Client: The target is a winged helix-turn-helix transcriptional regulator from Micrococcales, possibly just one domain: MLVLLALGERSRRWGELRREVEGISEKMLASTLRTLADDGLVLREAQPTIPPRVDYRLTELGHEVSARLVPLMDLVMDVTEDTSPLASRRP

The starting nanobody, numbered sequentially along its chain, is: QVQLQESGGGLVQPGGSLRLSCAASGSISSIGYMGWYRQPPGKQREWVATISGKGYAVYADSVKGRFAISRDNAKNTVYLQMNDLKPEDTAVYYCNAFRNFRSSWGQGTQVTVSS

In silico complex, binder last:
Amino acid sequence: MLVLLALGERSRRWGELRREVEGISEKMLASTLRTLADDGLVLREAQPTIPPRVDYRLTELGHEVSARLVPLMDLVMDVTEDTSPLASRRP
Amino acid sequence: QVQLQESGGGLVQPGGSLRLSCAASGSISSIGYMGWYRQPPGKQREWVATISGKGYAVYADSVKGRFAISRDNAKNTVYLQMNDLKPEDTAVYYCNAFRNFRSSWGQGTQVTVSS
């Protein structure tokens, strides 16, 4: 879920994903990206830069799935934050 | 910080149309996802639509085919075109920006659908 949400904001390199998805291990991130690529949600792109770099981005289907996760994430955060000392997210 | 300001609400007859706008202060390219939620009178806030940074849009079932979300990154603005409005669509409509696993919310704009 979080890897998809992060990539729906913009393309990212491995290190960016590792830092932005708190608590994800390198093994878990590698497995997750492989699964998402196998499912047709993520693409790995080698960029023609100096030095060369690899970016991850969402496919069309990946963007559709990711956009549907946003309201789910907001719902989960509302329930969790209602019980959190850091408090309420009321409109 | 992203600040959001909604506009375009009002009173409309059933079957009518409205277009909501939400202006964001800050870089739109860093926002990621934008969307609309609504809070009907005496009910919980409910999701309406979300659009990704690349323009992929998804909708709640209750509004599919009647509402269209779009964004103009040059103007830092998201829109909600609402057609074939029904009394059930009466609510305060809130703009949402989702970035870095956090949401920002506007102040809301009232939409009233009544004969």
């Amino acid at each position: 879920m979080l890897v998809l949400l992060a990539l729906g904001e913009r393309s990212r390199r491995w290190g960016e994903l590792r830092r932005e998805v708190e608590g994800i291990s390198e093994k878990m991130l590698a497995s997750t990206l492989r699964t998402l690529a196998d499912d047709g949600l993520v693409l790995r792109e080698a960029q023609p830069t100096i030095p060369p770099r690899v970016d991850y981005r969402l496919t069309e289907l990946g963007h559709e799935v990711s956009a549907r996760l946003v309201p789910l994430m907001d719902l989960v955060m509302d329930v969790t934050e209602d019980t959190s000392p850091l408090a309420s997210r009321r409109p | 910080q992203v600040q959001l300001q909604e506009s375009g609400g009002g009173l409309v007859q059933p079957g009518g149309s409205l277009r909501l706008s939400c202006a964001a202060s800050g870089s739109i390219s860093s926002i990621g996802y934008m969307g609309w939620y609504r809070q009907p009178p005496g009910k919980q806030r409910e999701w309406v639509a979300t659009i990704s940074g690349k323009g992929y849009a998804v909708y709640a079932d209750s509004v599919k085919g009647r509402f269209a979300i779009s964004r103009d990154n040059a103007k830092n603005t998201v829109y909600l075109q609402m057609n074939d409005l029904k009394p059930e669509d009466t609510a305060v409509y809130y703009c949402n920006a989702f970035r870095n696993f956090r949401s920002s919310w506007g102040q809301g704009t009232q939409v009233t659908v009544s004969s």

Consultant: All structures and binding effects here are computed predictions, not measurements.

Client: How do Y56V and V58N together affect recognition of the target?

Consultant: Predicted recognition suffers. In CDR2, Tyr56 rests against the target's Glu60 and His63, and Val58 against its Ala67 and Arg68. The variant has no reliable pose, so lost packing is only a possible cause. The start remains the incumbent.

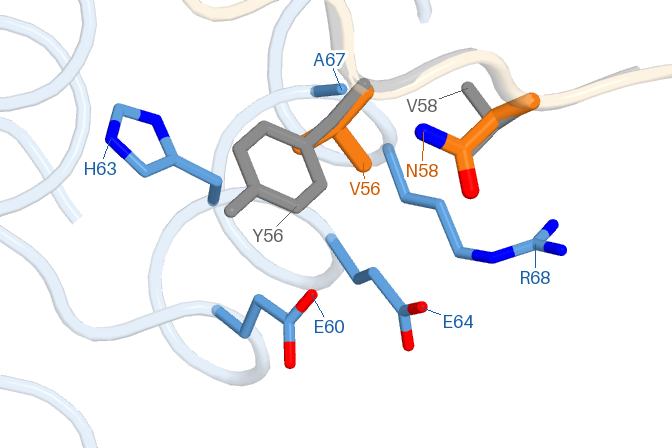
Y56V and V58N overlaid on the earlier pose near Glu60, His63, Ala67 and Arg68, with old side chains gray, new ones orange and target residues blue. The close-ups each come from a single predicted structure, whose polar contacts are dashed; a bond that most other predictions lack is treated as absent in the text.

Client: Categorise Y33N with F101Y: affinity-enhancing, affinity-reducing or affinity-neutral.

Consultant: Strongly affinity-reducing, by prediction. Tyr33 in CDR1 hydrogen-bonds to the target's Leu5 backbone and Ser66, while Phe101 in CDR3 covers its Leu2 and Leu5. Asparagine is much smaller and tyrosine adds a polar hydroxyl, but with no dependable pose, neither can be singled out.

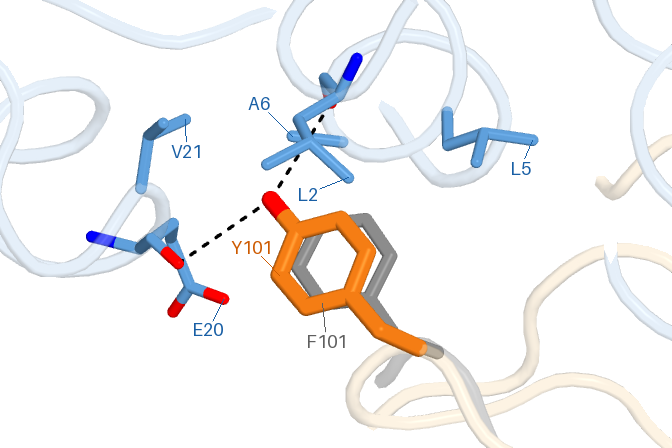
F101Y beside the target's Leu2, Leu5 and Ala6.

Client: Is this binder improved by N96L?

Consultant: It appears not; modelled binding worsens. Asn96 in CDR3 only grazes the target's Asp74. Leucine might be a poor neighbour for that acid, but the variant's placement is too uncertain to tell.

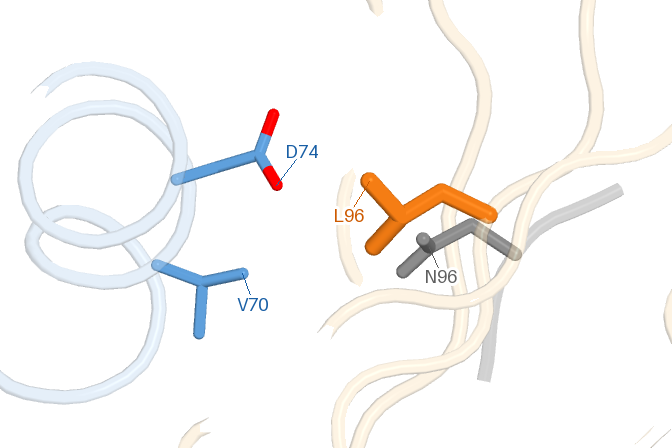
N96L near the target's Val70 and Asp74.

Client: Could you help me understand the effect of S30D, Y33K and K54D on recognition?

Consultant: Predicted recognition improves greatly, giving a new incumbent with a shifted pose. Lys33 keeps the tyrosine's contacts with the target's Gly8 and Ser66 but sheds the rest. Position 54 in CDR2 leaves the target's His63 to lie against its Arg10 and hydrogen-bond to the Ser11 backbone, a natural setting for an acid. Position 30 makes no lasting contact either way.

The framework moves too: Tyr37 trades the target's Asp74 for the Ala67 backbone and Val70, Trp47 moves from Pro71 to Glu64, and Arg45 loses its salt bridge to Asp78. The mutations share the credit.

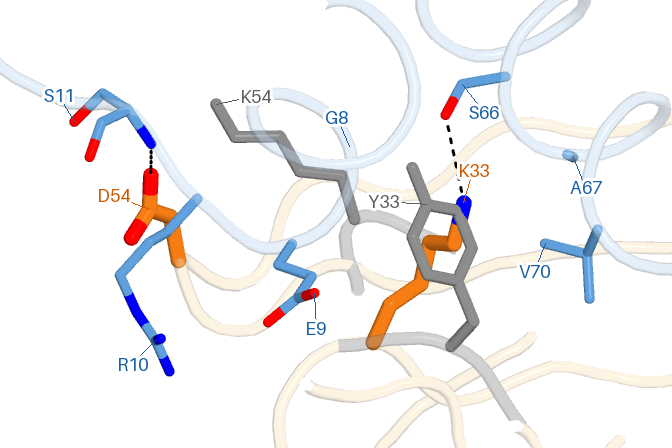
Y33K and K54D with the target's Gly8, Arg10, Ser11 and Ser66.

Client: How would you categorise S52H, Y56R and F98D together?

Consultant: As sharply affinity-reducing in the predictions, with no trustworthy pose. Phe98 in CDR3 had covered the target's Leu5, Glu9, Val70 and Met73, a largely greasy patch that probably disfavours aspartate. Enlarging the lightly touching Ser52 in CDR2, or replacing Tyr56 beside the target's Glu60 and His63, could also contribute.

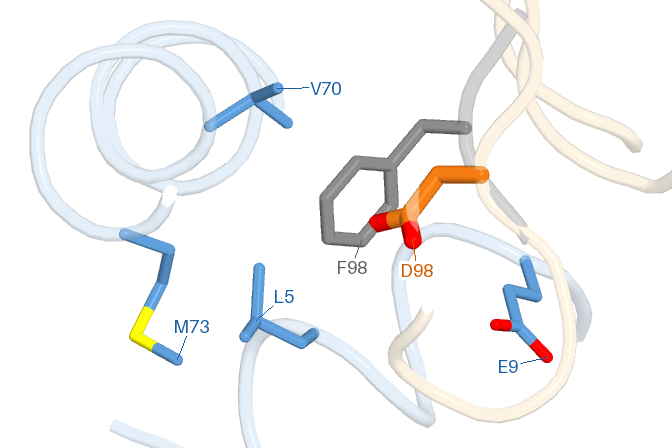
F98D among the target's Leu5, Glu9, Val70 and Met73.

Client: Is the incumbent improved by K33F?

Consultant: It appears not; predicted binding is far worse. The ring touches the target's Leu5, Gly8, Glu9, Ser66 and Val70, but cannot make lysine's hydrogen bond to Ser66. CDR2 gains contacts, while Tyr37 and Trp47 lose those with the target's Ala67 backbone, Val70 and Glu64. Extra packing seemingly cannot compensate.

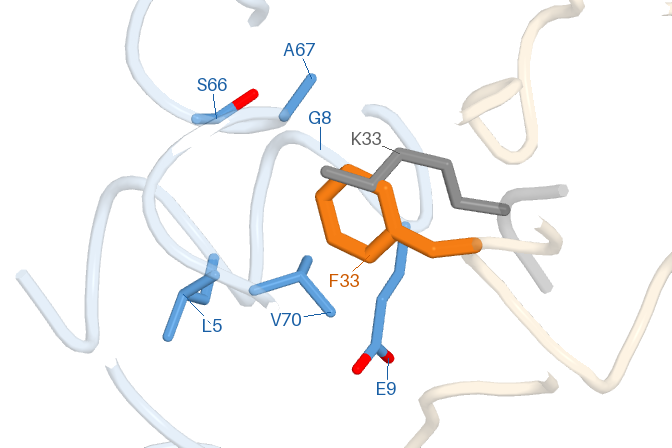
K33F near the target's Leu5, Gly8, Ser66 and Val70.

Client: What do S52T, V58L and S103T do to recognition?

Consultant: Modelled recognition suffers badly. Thr52 still just brushes the target, and Thr103 in CDR3 retains the hydrogen bond to its Asp74. Leu58 meets the target's His63 and Glu64, where valine met Glu60 and His63. Tyr56 and Arg102 lose contact with the target's Glu60 and Met77, respectively. These modest changes don't readily explain the drop.

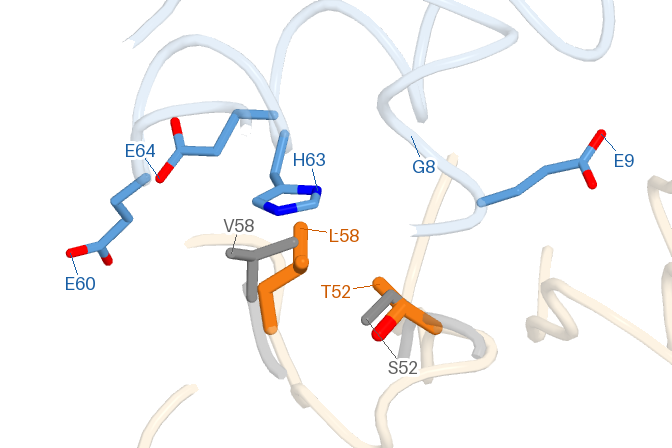
V58L and S52T with the target's Gly8, Glu9, His63 and Glu64.

Client: Which category fits D54G?

Consultant: Markedly affinity-reducing, as computed. Glycine merely skims the target's Glu9, abandoning Arg10 and the Ser11 backbone. Tyr37 and Trp47 lose contacts too, despite gains elsewhere. This single mutation suggests Asp54 anchors the pose.

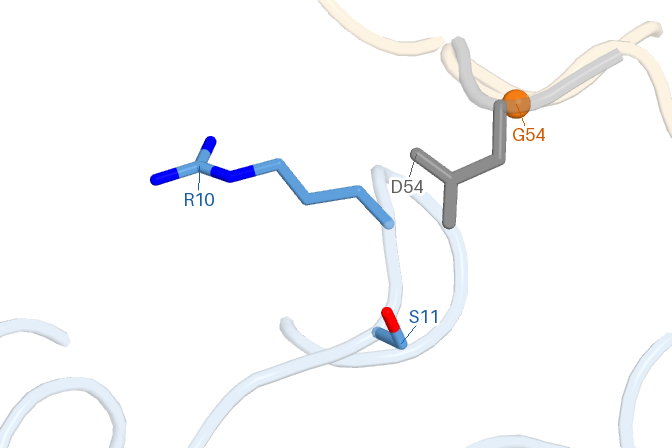
D54G opposite the target's Arg10 and Ser11.

Client: Does Y59N improve the binder?

Consultant: It appears so; predicted binding strengthens, and this becomes the incumbent. Either side chain at this CDR2 position hardly reaches the target's Glu64, so contacts don't explain the gain.

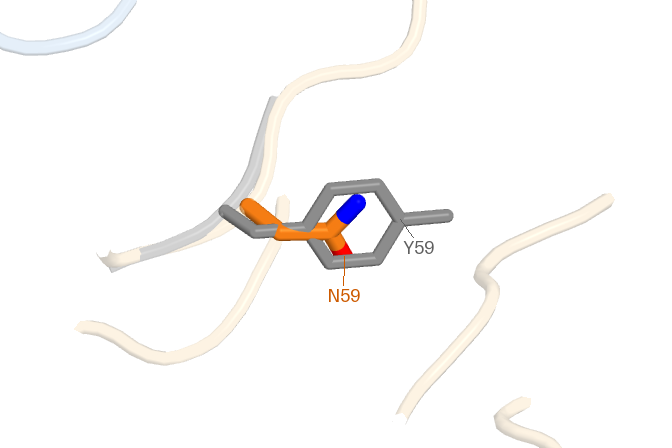
Y59N, with no target residue close enough to draw.

Client: How does Y56V alone affect recognition?

Consultant: Predicted recognition looks essentially the same, so the incumbent stays. Valine keeps the target's His63, though positions 56 and 58 both let go of its Glu60. The ring seems dispensable in this pose.

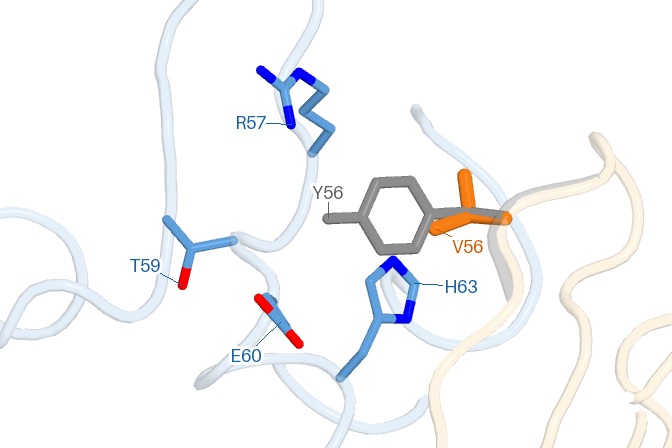
Y56V beside the target's Glu60 and His63.

Client: Categorise N59Y with F98L.

Consultant: Heavily affinity-reducing in the model. Of Phe98's partners on the target, leucine keeps only Glu9, dropping Leu5, Val70 and Met73; Phe101 also leaves Met73. Leucine may be too small to span the patch, but restoring Tyr59, still marginal to the interface, also undoes an earlier gain.

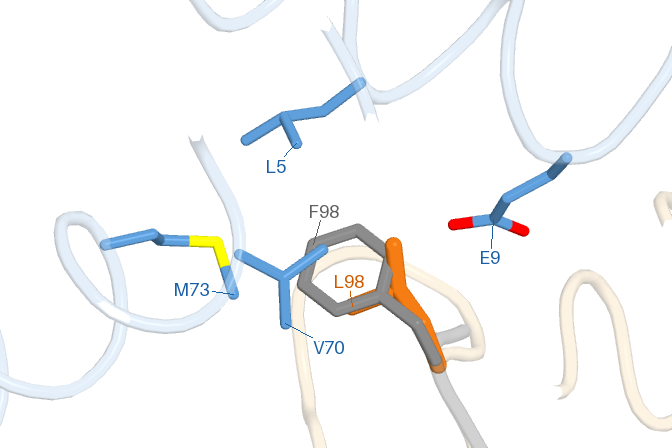
F98L with the target's Leu5, Glu9, Val70 and Met73.

Client: Is the design improved by S52A and F98Y?

Consultant: It appears not; computed binding worsens greatly. Ala52 touches as lightly as serine did. Tyr98 holds the target's Leu5 and Val70 but loses Glu9 and Met73, and Asp54 releases the target's Arg10 and Ser11. Removing one hydroxyl or adding the other might unsettle that anchor.

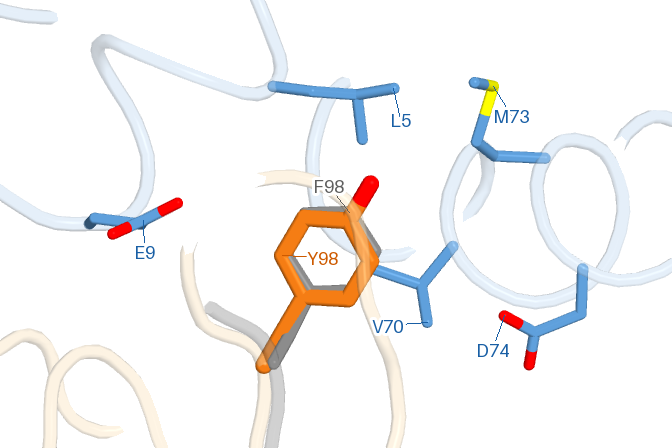
F98Y near the target's Leu5, Val70 and Met73.

Client: Help me understand what G32K and S52G mean for recognition.

Consultant: Predicted recognition suffers severely. Gly32 in CDR1 grazed the target's Arg10; lysine lies against its Glu9, while Gly52 makes no stable contact. The incumbent's Asp30 salt bridge and Asp54 packing with the target's Arg10 disappear, as does Gly53's backbone hydrogen bond to its Glu9. A positive charge near Arg10, or a looser CDR2, could be responsible.

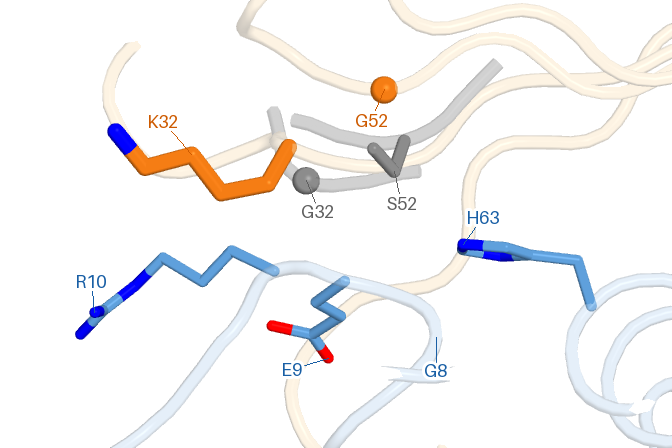
G32K and S52G near the target's Gly8, Glu9 and Arg10.

Client: What category do N96L and N100R fall into together?

Consultant: Affinity-enhancing, by prediction, making a new incumbent. Arg100 in CDR3 keeps asparagine's backbone hydrogen bond to the target's Glu9 and adds a salt bridge to its Glu20. Leu96 settles against the target's Val70, which Asn96 only skimmed, though Phe98 and Phe101 leave its Met73. N96L hurt earlier, when position 96 faced the target's Asp74. The shifted pose may suit it better, or arginine may carry the gain.

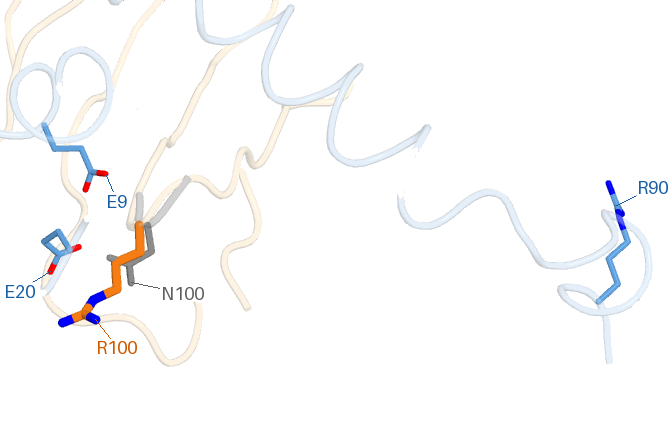
N100R with the target's Glu9 and Glu20.

Client: Is the incumbent improved by D30S and K33Y?

Consultant: It appears not; predicted binding falls steeply. Ser30 forfeits the salt bridge to the target's Arg10, and Tyr33 exchanges lysine's Gly8 contact and Ser66 hydrogen bond for packing against the target's Glu9 and Val70. As with K33F, a ring replaces a polar link, though either reversion could matter.

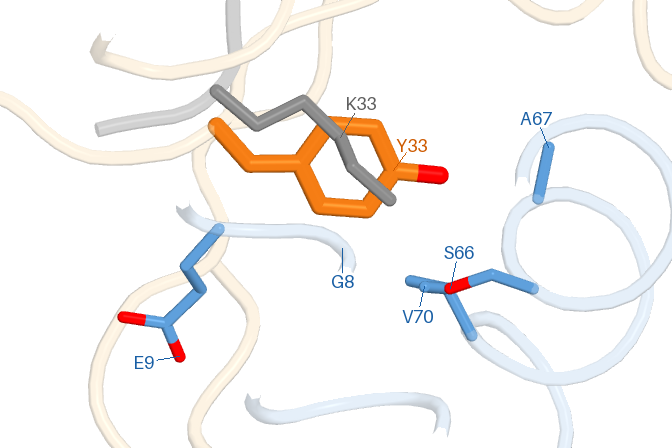
K33Y near the target's Gly8, Glu9, Ser66 and Val70.

Client: How is recognition affected by G53Q, D54W and F98I?

Consultant: Modelled recognition suffers greatly, and no credible pose emerges. Gly53 and Asp54 had gripped the target's Glu9, Arg10 and Ser11, while Phe98 covered its Leu5 and Val70. Bulkier CDR2 residues may crowd that grip, and isoleucine may cover less, but their effects are inseparable.

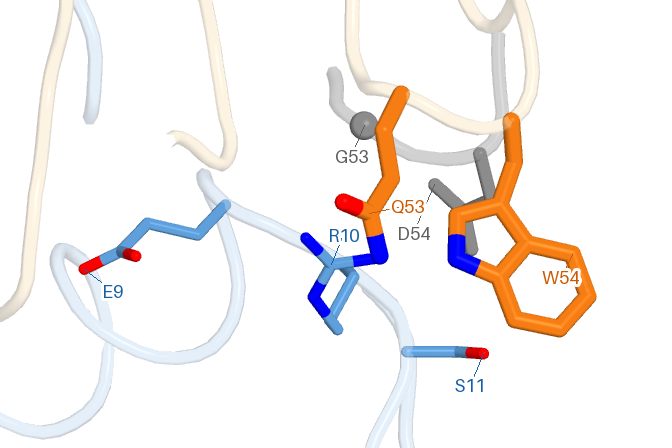
D54W and G53Q overlaid on the earlier pose beside the target's Glu9, Arg10 and Ser11.

Client: Which design is best overall?

Consultant: The one carrying S30D, Y33K, K54D, Y59N, N96L and N100R, confidently posed and predicted to bind far better than the start: QVQLQESGGGLVQPGGSLRLSCAASGSISDIGKMGWYRQPPGKQREWVATISGDGYAVNADSVKGRFAISRDNAKNTVYLQMNDLKPEDTAVYYCLAFRRFRSSWGQGTQVTVSS

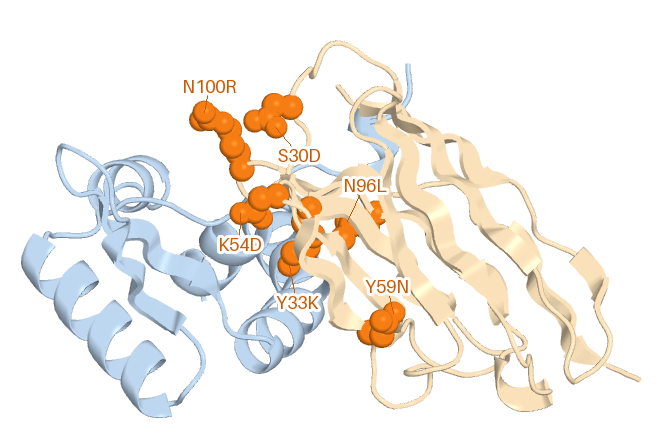
The final complex, with the target pale blue, the binder pale orange and side chains differing from the start as orange spheres.

Client: What does this target want from a binder?

Consultant: The predictions favour acids facing its Arg10 and Ser11, at binder position 54 and probably 30, and Lys33 hydrogen-bonding to its Ser66. In CDR3, they favour Phe98 and Leu96 on the hydrophobic surface around the target's Leu5 and Val70, Phe101 by its Leu2, and Arg100 reaching its Glu20. Framework residues Tyr37, Trp47 and Trp105 lie along the target's helix from Glu64 to Asp74. Asn59 helps for unclear reasons, and position 56 tolerates valine.

They argue against rings at binder position 33 in this pose, and against stripping away Asp54's side chain. Replacing Ser52 or Phe98 also looks risky, although those mutations only ever appear alongside others.